Nanobody mutations against a PilZ domain-containing protein

Target, a PilZ domain-containing protein from an Anaerolineales bacterium: MSTQRKEPRKKLMAFTPVYDLRHKTLLGFVSDLTMKGAMVIGEKSVEVEKHFILGIEFPEAPPTMSATRIVVPARVAWCRQEEGPQNFNIGFEFTEVSAENGAVVEAVLARYQFRSVLDKSDLES

Starting nanobody (numbered sequentially, not by an antibody scheme): QVQLVESGGGLVQTGDSLRLSCAASGRTLSTYMLGWFRQAPGKERELVAAIDWSDGSTYYADFAKGRFTISRDNAKNMLYLRMSSLKPEDTAVYYCAARRLYREGGGTLGSLYWGQGTQVTVSS

All structures and binding outcomes here are computational predictions, not assay measurements.

1. The first round makes Y59G and L112W in the binder. Tyr59 in CDR2 rests on target Glu60, while Leu112 in CDR3 meets target Phe29 and hydrogen-bonds through its backbone to Asn87. What is the consequence for binding? Prediction: Decline, and a large one. No reliable complex emerges, so neither mutation can be singled out. The starting design remains the incumbent, the best so far, on which the next round builds.

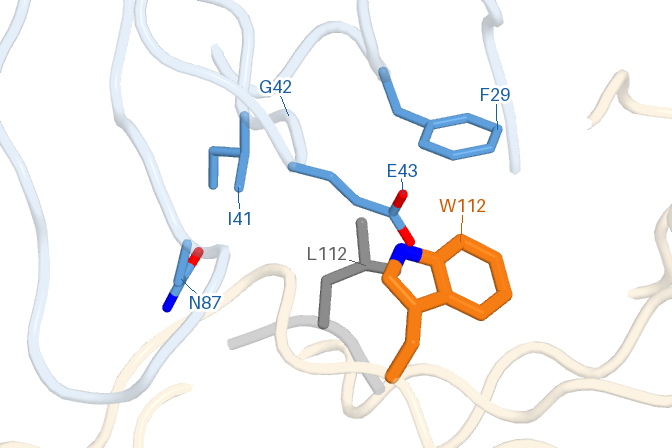
L112W near target Phe29, Ile41 and Asn87, with the old side chain gray, the new one orange and target residues blue. The close-ups each come from a single predicted structure, whose polar contacts are dashed; the description keeps to bonds found in a majority of the models.

2. G35L replaces a CDR1 glycine that grazes target Phe15, and S111K replaces a CDR3 serine hydrogen-bonded to target Glu83. What happens to complex formation? Prediction: It is strongly disfavoured, and both mutations are dropped. The binder has no dependable placement. Lysine might seem suited to a nearby glutamate, but crowding at either position could outweigh that attraction.

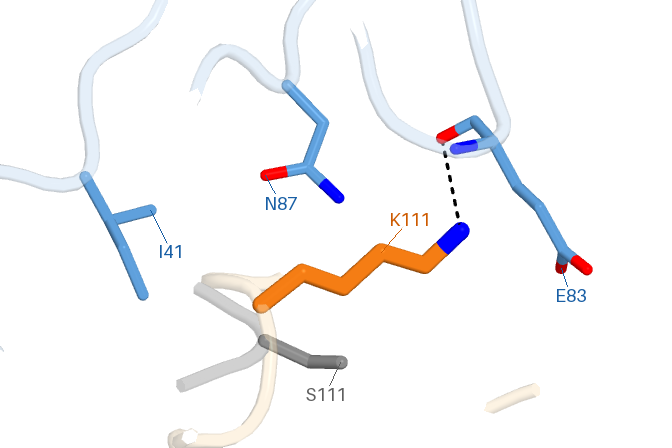
S111K beside target Ile41, Glu83 and Asn87.

3. R99Y, G106K and L112N all alter CDR3. Arg99 hydrogen-bonds to the target backbone at Ala14 and Val30, Gly106 brushes target Asp122, and Leu112 lies against target Phe29. Is the result a stronger or weaker binder? Prediction: Much weaker, so the incumbent stays. No convincing pose is found. Putting polar asparagine against an aromatic ring is one possible cost.

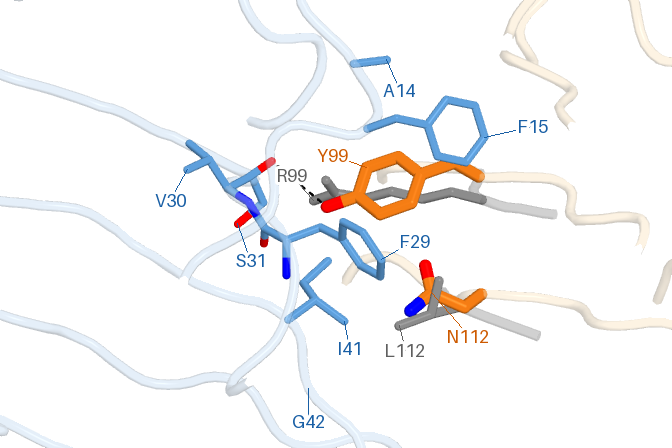
R99Y and L112N with target Ala14, Phe15, Phe29 and Val30.

4. In CDR2, D52Q changes an aspartate salt-bridged to target Lys11, and S54G changes a serine with no lasting contact. Is complex formation favoured or disfavoured? Prediction: Neither, and the incumbent is retained. The pose shifts, Gln52 hydrogen-bonds to target Lys11, and binder Glu44 trades target Lys24 for Thr25 and Leu26. These contacts may offset the lost salt bridge.

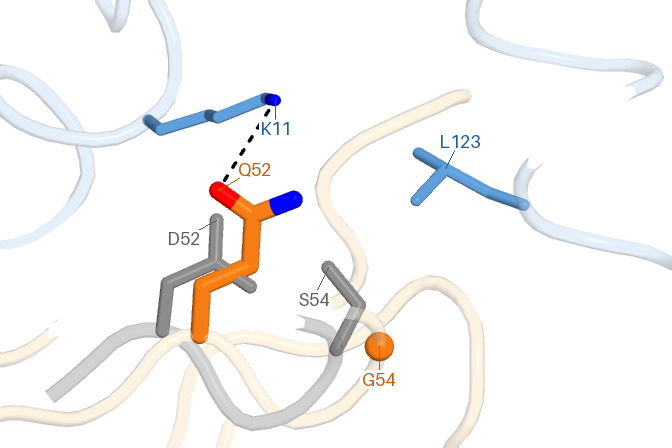
D52Q and S54G with target Lys11 and Leu123.

5. Y102F and Y113E replace two CDR3 tyrosines. Tyr102 only skims target Arg115, and Tyr113 has no steady partner. On a budget reserved for better binders, does this pair qualify? Prediction: It doesn't, as modelled binding goes down. Neither new residue holds a target contact, and the contacts do not explain the loss.

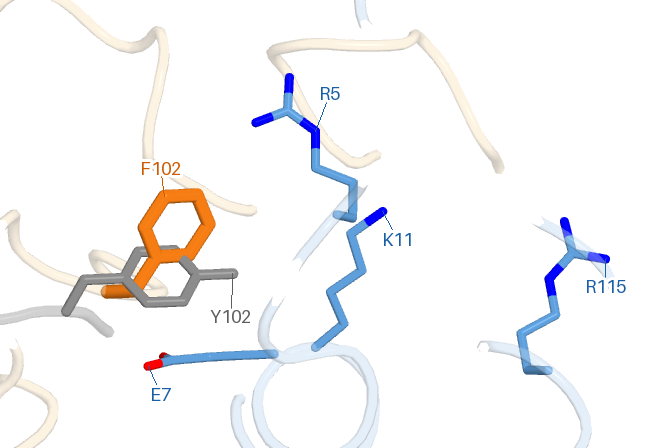
Y102F with target Arg5, Glu7, Lys11 and Arg115.

6. This round makes R99I, L101Y and T108D in CDR3. Arg99 touches target Ala14 and Phe15 besides bonding to the backbone, Leu101 touches target Ala14, and Thr108 touches target Glu83. Which word describes the effect on binding? Prediction: Improvement, and all three carry forward. In a shifted pose, Ile99 sits against target Phe15 and Ile41. Tyr101 reaches target Leu12, Ser31, Phe114 and Arg115 and hydrogen-bonds to the Met13 backbone, while Asp108 has no stable contact. Isoleucine plausibly suits this nonpolar patch better than arginine, and tyrosine offers both a broad ring and a polar group, though no mutation is tested alone.

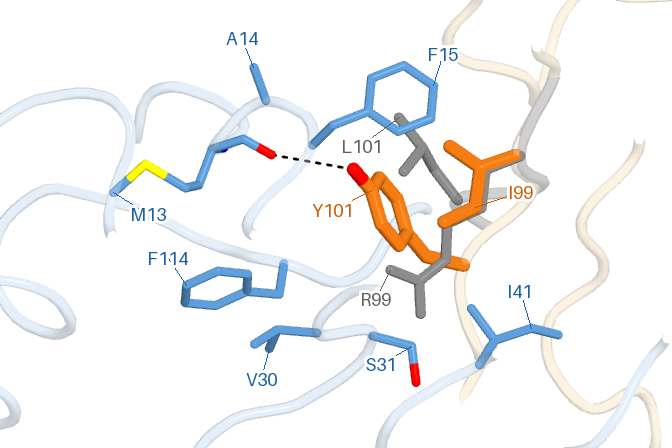
L101Y and R99I near target Met13, Phe15, Ser31 and Ile41, with the old binder laid onto the new pose.

7. Y59R and L112R introduce two arginines. Binder Tyr59 now contacts target Ala14 and Glu60, and Leu112 lies on target Phe29 and Ile41. How does complex formation respond? Prediction: It is heavily disfavoured, and the incumbent stands. There is no trustworthy pose to inspect, but burying a charge against phenylalanine and isoleucine is a likely penalty.

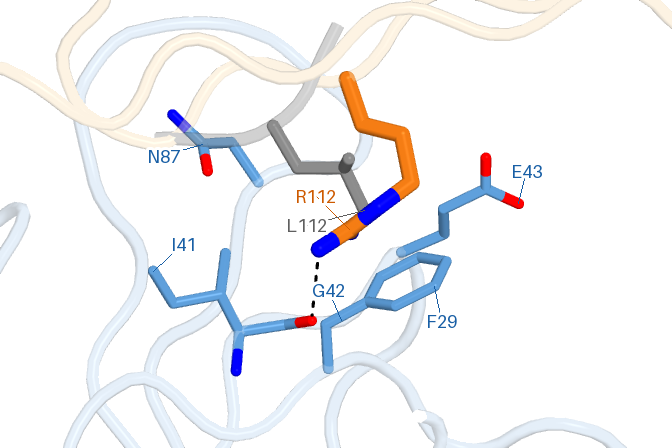
L112R among target Phe29, Ile41, Glu43 and Asn87.

8. S111V removes the binder hydroxyl that bonds to target Glu83, and L112Y enlarges the side chain facing target Phe29 and Ile41. Would you call the result stronger or weaker? Prediction: Far weaker, and neither is kept. No reliable complex forms in the model. Together with the tryptophan in round 1, this suggests limited room at position 112, although both rounds include another mutation.

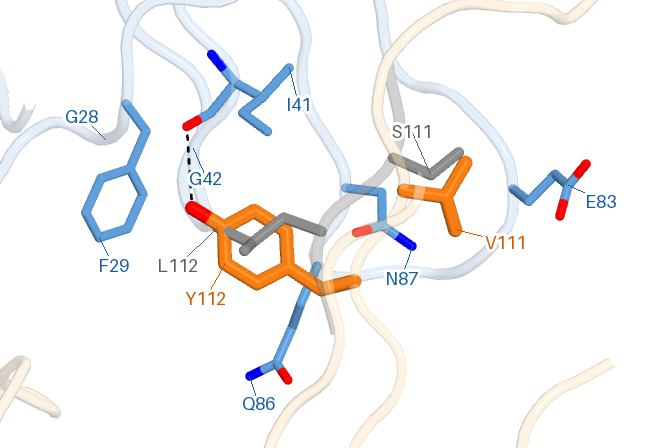
L112Y and S111V with target Phe29, Ile41, Glu83 and Asn87.

9. A50L changes a CDR2 alanine touching target Phe15. In CDR3, R100H replaces an arginine salt-bridged to target Glu83, and Y102L replaces a tyrosine now resting on target Met39. Do they favour or disfavour the complex? Prediction: They disfavour it sharply and are discarded. The binder's placement is uncertain, leaving crowding at target Phe15 and loss of the salt bridge as possible causes.

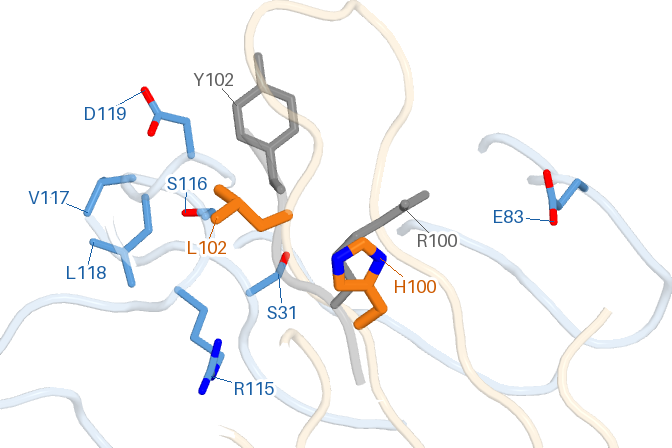
Y102L and R100H with target Glu83, Arg115 and Val117.

10. L109Q and Y113R alter CDR3, where Leu109 lies against target Arg80, Glu82 and Asn89, and Tyr113 now hydrogen-bonds to target Glu83. If only gains in binding merit funding, does this variant qualify? Prediction: No, computed binding falls. Gln109 scarcely reaches target Glu82, and Arg113 bonds to the target's Glu83 backbone. Binder Tyr101 and Gly110 lose their hydrogen bonds to target Met13 and Asn89, respectively. Poorer packing at position 109 may loosen the loop.

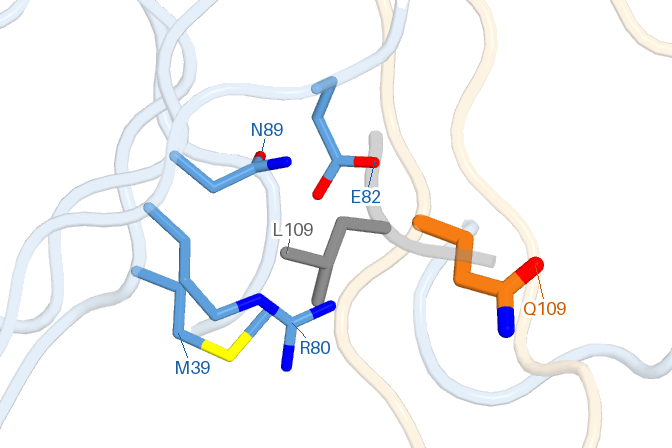
L109Q beside target Met39, Arg80, Glu82 and Asn89.

11. Y101D replaces the binder ring spanning target Leu12, Ser31, Phe114 and Arg115, and L112I reshapes the side chain on target Phe29 and Ile41. What is the binding consequence? Prediction: Decline, so the incumbent holds. The pose moves and Asp101 has no steady contact, whereas Ile112 keeps the leucine's partners and adds target Phe15. Losing the tyrosine therefore seems the likelier cause.

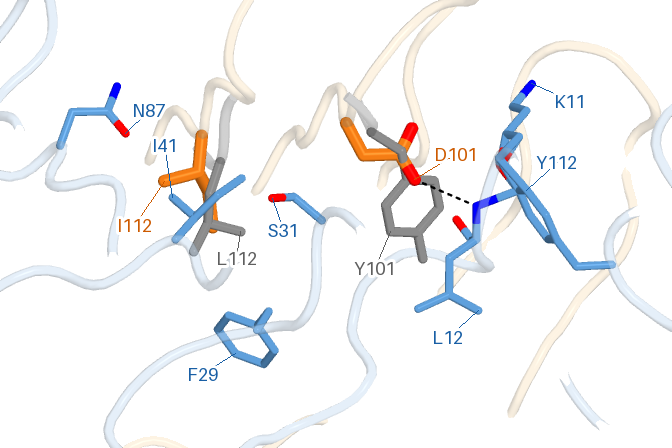
Y101D and L112I with target Leu12, Phe29, Ser31 and Ile41.

12. T31D changes a CDR1 threonine that grazes target Leu118, and D108I changes a CDR3 aspartate without a regular partner. What outcome do you expect for complex formation? Prediction: It is favoured, and both mutations join the incumbent. The pose shifts, and Ile108 nestles against target Ser31 and Asp32, bonding to that serine through its own backbone. Binder Asp52 regains its salt bridge to target Lys11, while binder Asp31 has no steady contact. Removing a negative charge near target Asp32 and adding packing surface may explain the gain, though the two mutations are not separated.

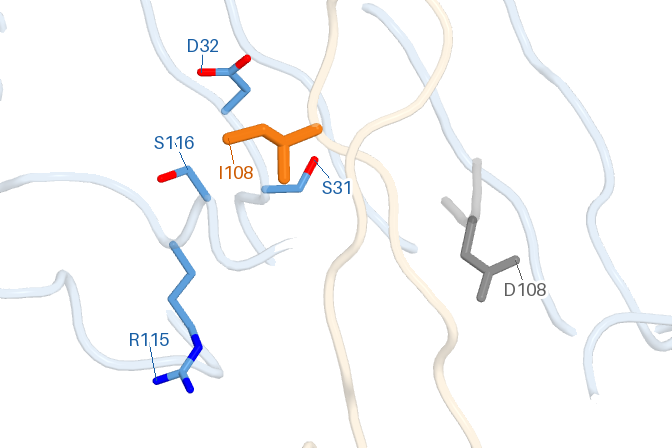
D108I near target Ser31, Asp32 and Arg115, with the old binder overlaid on the new pose.

13. A98S, G107V and L112I fall in CDR3. Ala98 lightly touches target Phe15, Gly107 brushes target Asp32 and Met39, and Leu112 contacts target Phe29, Ile41 and Gly42. Is this binder stronger or weaker? Prediction: Neither, so the incumbent stays. Ser98 has no lasting contact, Val107 meets target Met39, and Ile112 retains target Phe29 and Ile41. Elsewhere, new hydrogen bonds may balance the loss of the salt bridge to target Lys11.

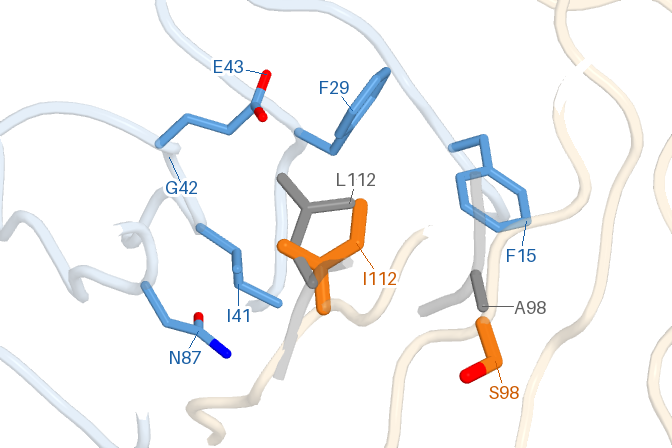
L112I and A98S with target Phe15, Phe29, Ile41 and Gly42.

14. R27S and G35R alter CDR1, where Arg27 forms a salt bridge with target Glu83 and Gly35 just reaches target Phe15. Is the complex favoured or disfavoured? Prediction: Strongly disfavoured, and the pair is dropped. Ser27 holds no contact. Arg35 bonds to the target's Ala14 backbone, but binder Phe37 and Ala97 lose target Phe15, and binder Ile99 loses target Phe29. As may also happen with leucine in round 2, bulk at position 35 appears to disrupt the hydrophobic packing.

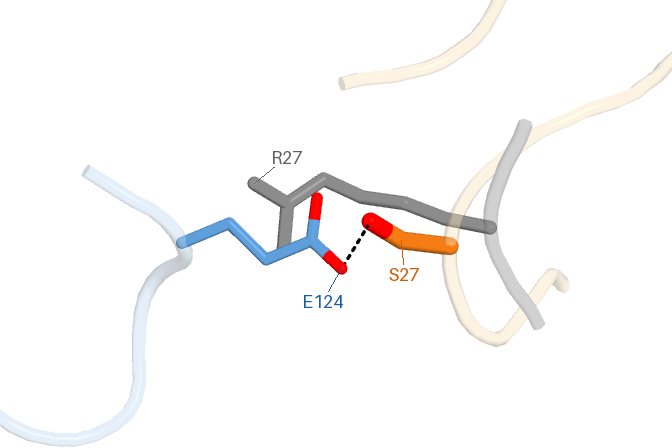
R27S and target Glu124, with the old binder superimposed on the new pose.

15. M33V shortens a CDR1 side chain lying on target Ala14 and Phe15, and S111H replaces a CDR3 serine now hydrogen-bonded to target Asn87. With money only for improved binders, would you order this one? Prediction: Yes, expected binding goes up, and it becomes the incumbent. Val33 keeps both contacts, His111 leans on target Glu82, and binder Asp31 gains a hydrogen bond to the target's Glu124 backbone. A more compact fit at position 33 or the histidine's new contact could be responsible.

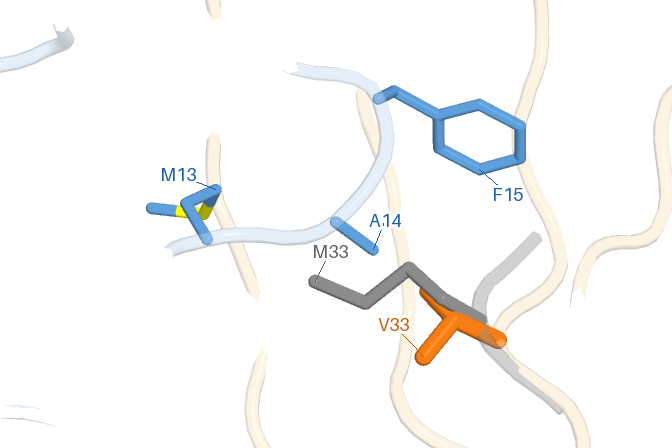
M33V beside target Met13, Ala14 and Phe15.

16. V33I and L109Y enlarge two binder residues, Val33 on target Ala14 and Phe15, and Leu109 on target Asn89. What change in binding follows? Prediction: None, or nearly so, and neither is adopted. Ile33 keeps the same partners, while Tyr109 spreads across target Met39, Trp78, Arg80 and Asn89. The contacts do not reveal why this wider footprint brings no gain.

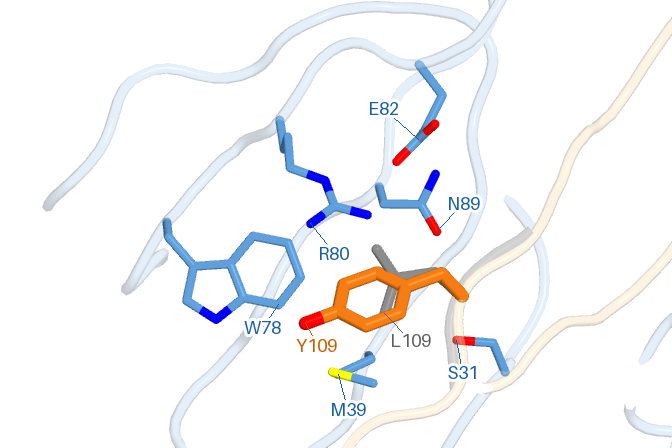
L109Y with target Met39, Trp78, Arg80 and Asn89.

17. Y101L and L109F remove one CDR3 ring and add another. Tyr101 now touches target Ala14, Ser31 and Ile41 and bonds to the Phe15 backbone, while Leu109 meets target Asn89. How is complex formation affected? Prediction: It is essentially unchanged, and the incumbent remains. Leu101 retains target Ser31 and Ile41, and Phe109 reaches target Trp78, Arg80 and Asn89. Leucine may preserve enough packing in this pose, or the phenylalanine may compensate.

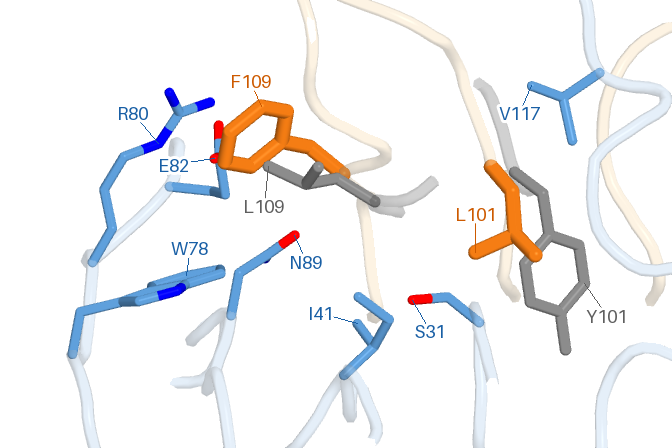
Y101L and L109F with target Ser31, Ile41, Trp78 and Arg80.

18. Y101I, E104D and L112I alter CDR3. Tyr101 lies on target Ala14, Ser31 and Ile41, Glu104 pairs with target Arg80, and Leu112 covers target Phe29, Ile41 and Gly42. Would the binder be stronger or weaker? Prediction: Weaker, and none is kept. Ile101 gives up target Ala14 and the bond to Phe15, Ile112 gives up target Gly42, and Asp104 pairs with target Lys120 instead. Binder Ile108 also loses its backbone hydrogen bonds to target Ser31 and Asp32, suggesting a less well seated loop.

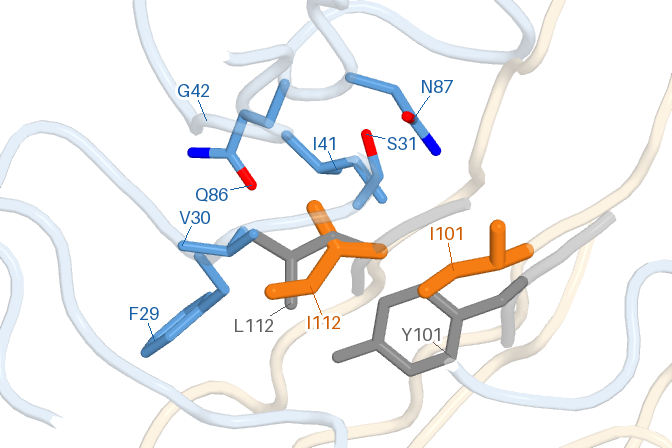
Y101I and L112I with target Phe29, Ser31, Ile41 and Gly42.

The best design is the incumbent from round 15, predicted to bind far better than the start and modelled with a confident interface. It carries T31D, M33V, R99I, L101Y, T108I (by way of aspartate) and S111H.

Final sequence: QVQLVESGGGLVQTGDSLRLSCAASGRTLSDYVLGWFRQAPGKERELVAAIDWSDGSTYYADFAKGRFTISRDNAKNMLYLRMSSLKPEDTAVYYCAAIRYYREGGGILGHLYWGQGTQVTVSS

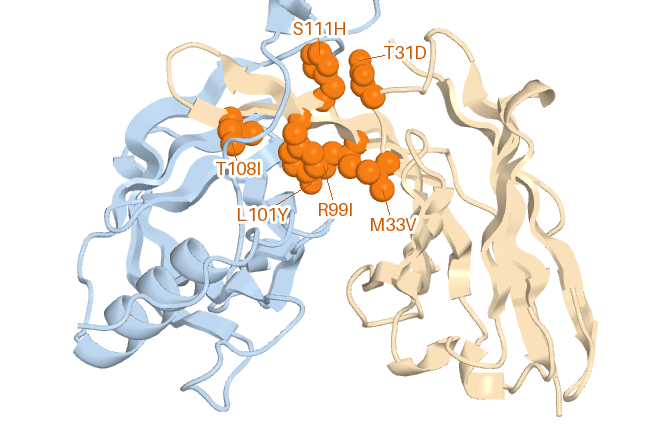
The final complex, with the target pale blue, the binder pale orange and side chains that differ from the start as orange spheres.

The predictions favour a binder that covers target Phe15, Phe29 and Ile41 with closely fitting nonpolar side chains. Binder Val33, Ala50, Ala97, Ile99 and Leu112 do this alongside framework Phe37, Leu47 and Trp114. Near target Ser31, they favour isoleucine at binder position 108 and tyrosine at 101, where leucine is tolerated in one later combination. Position 109 accepts leucine or an aromatic ring. Around this core, the best design sets binder Arg27 and Tyr113 against target Glu83, His111 against target Glu82, and Glu104 against target Arg80.

Every round combines mutations, so warnings about single positions are inferences. The predictions argue against bulk at binder position 35, aspartate at 101, glutamine at 109 and a charge at 113. Most consistently, they disfavour variants with an aromatic, polar or charged residue at 112, where even isoleucine never accompanies a gain.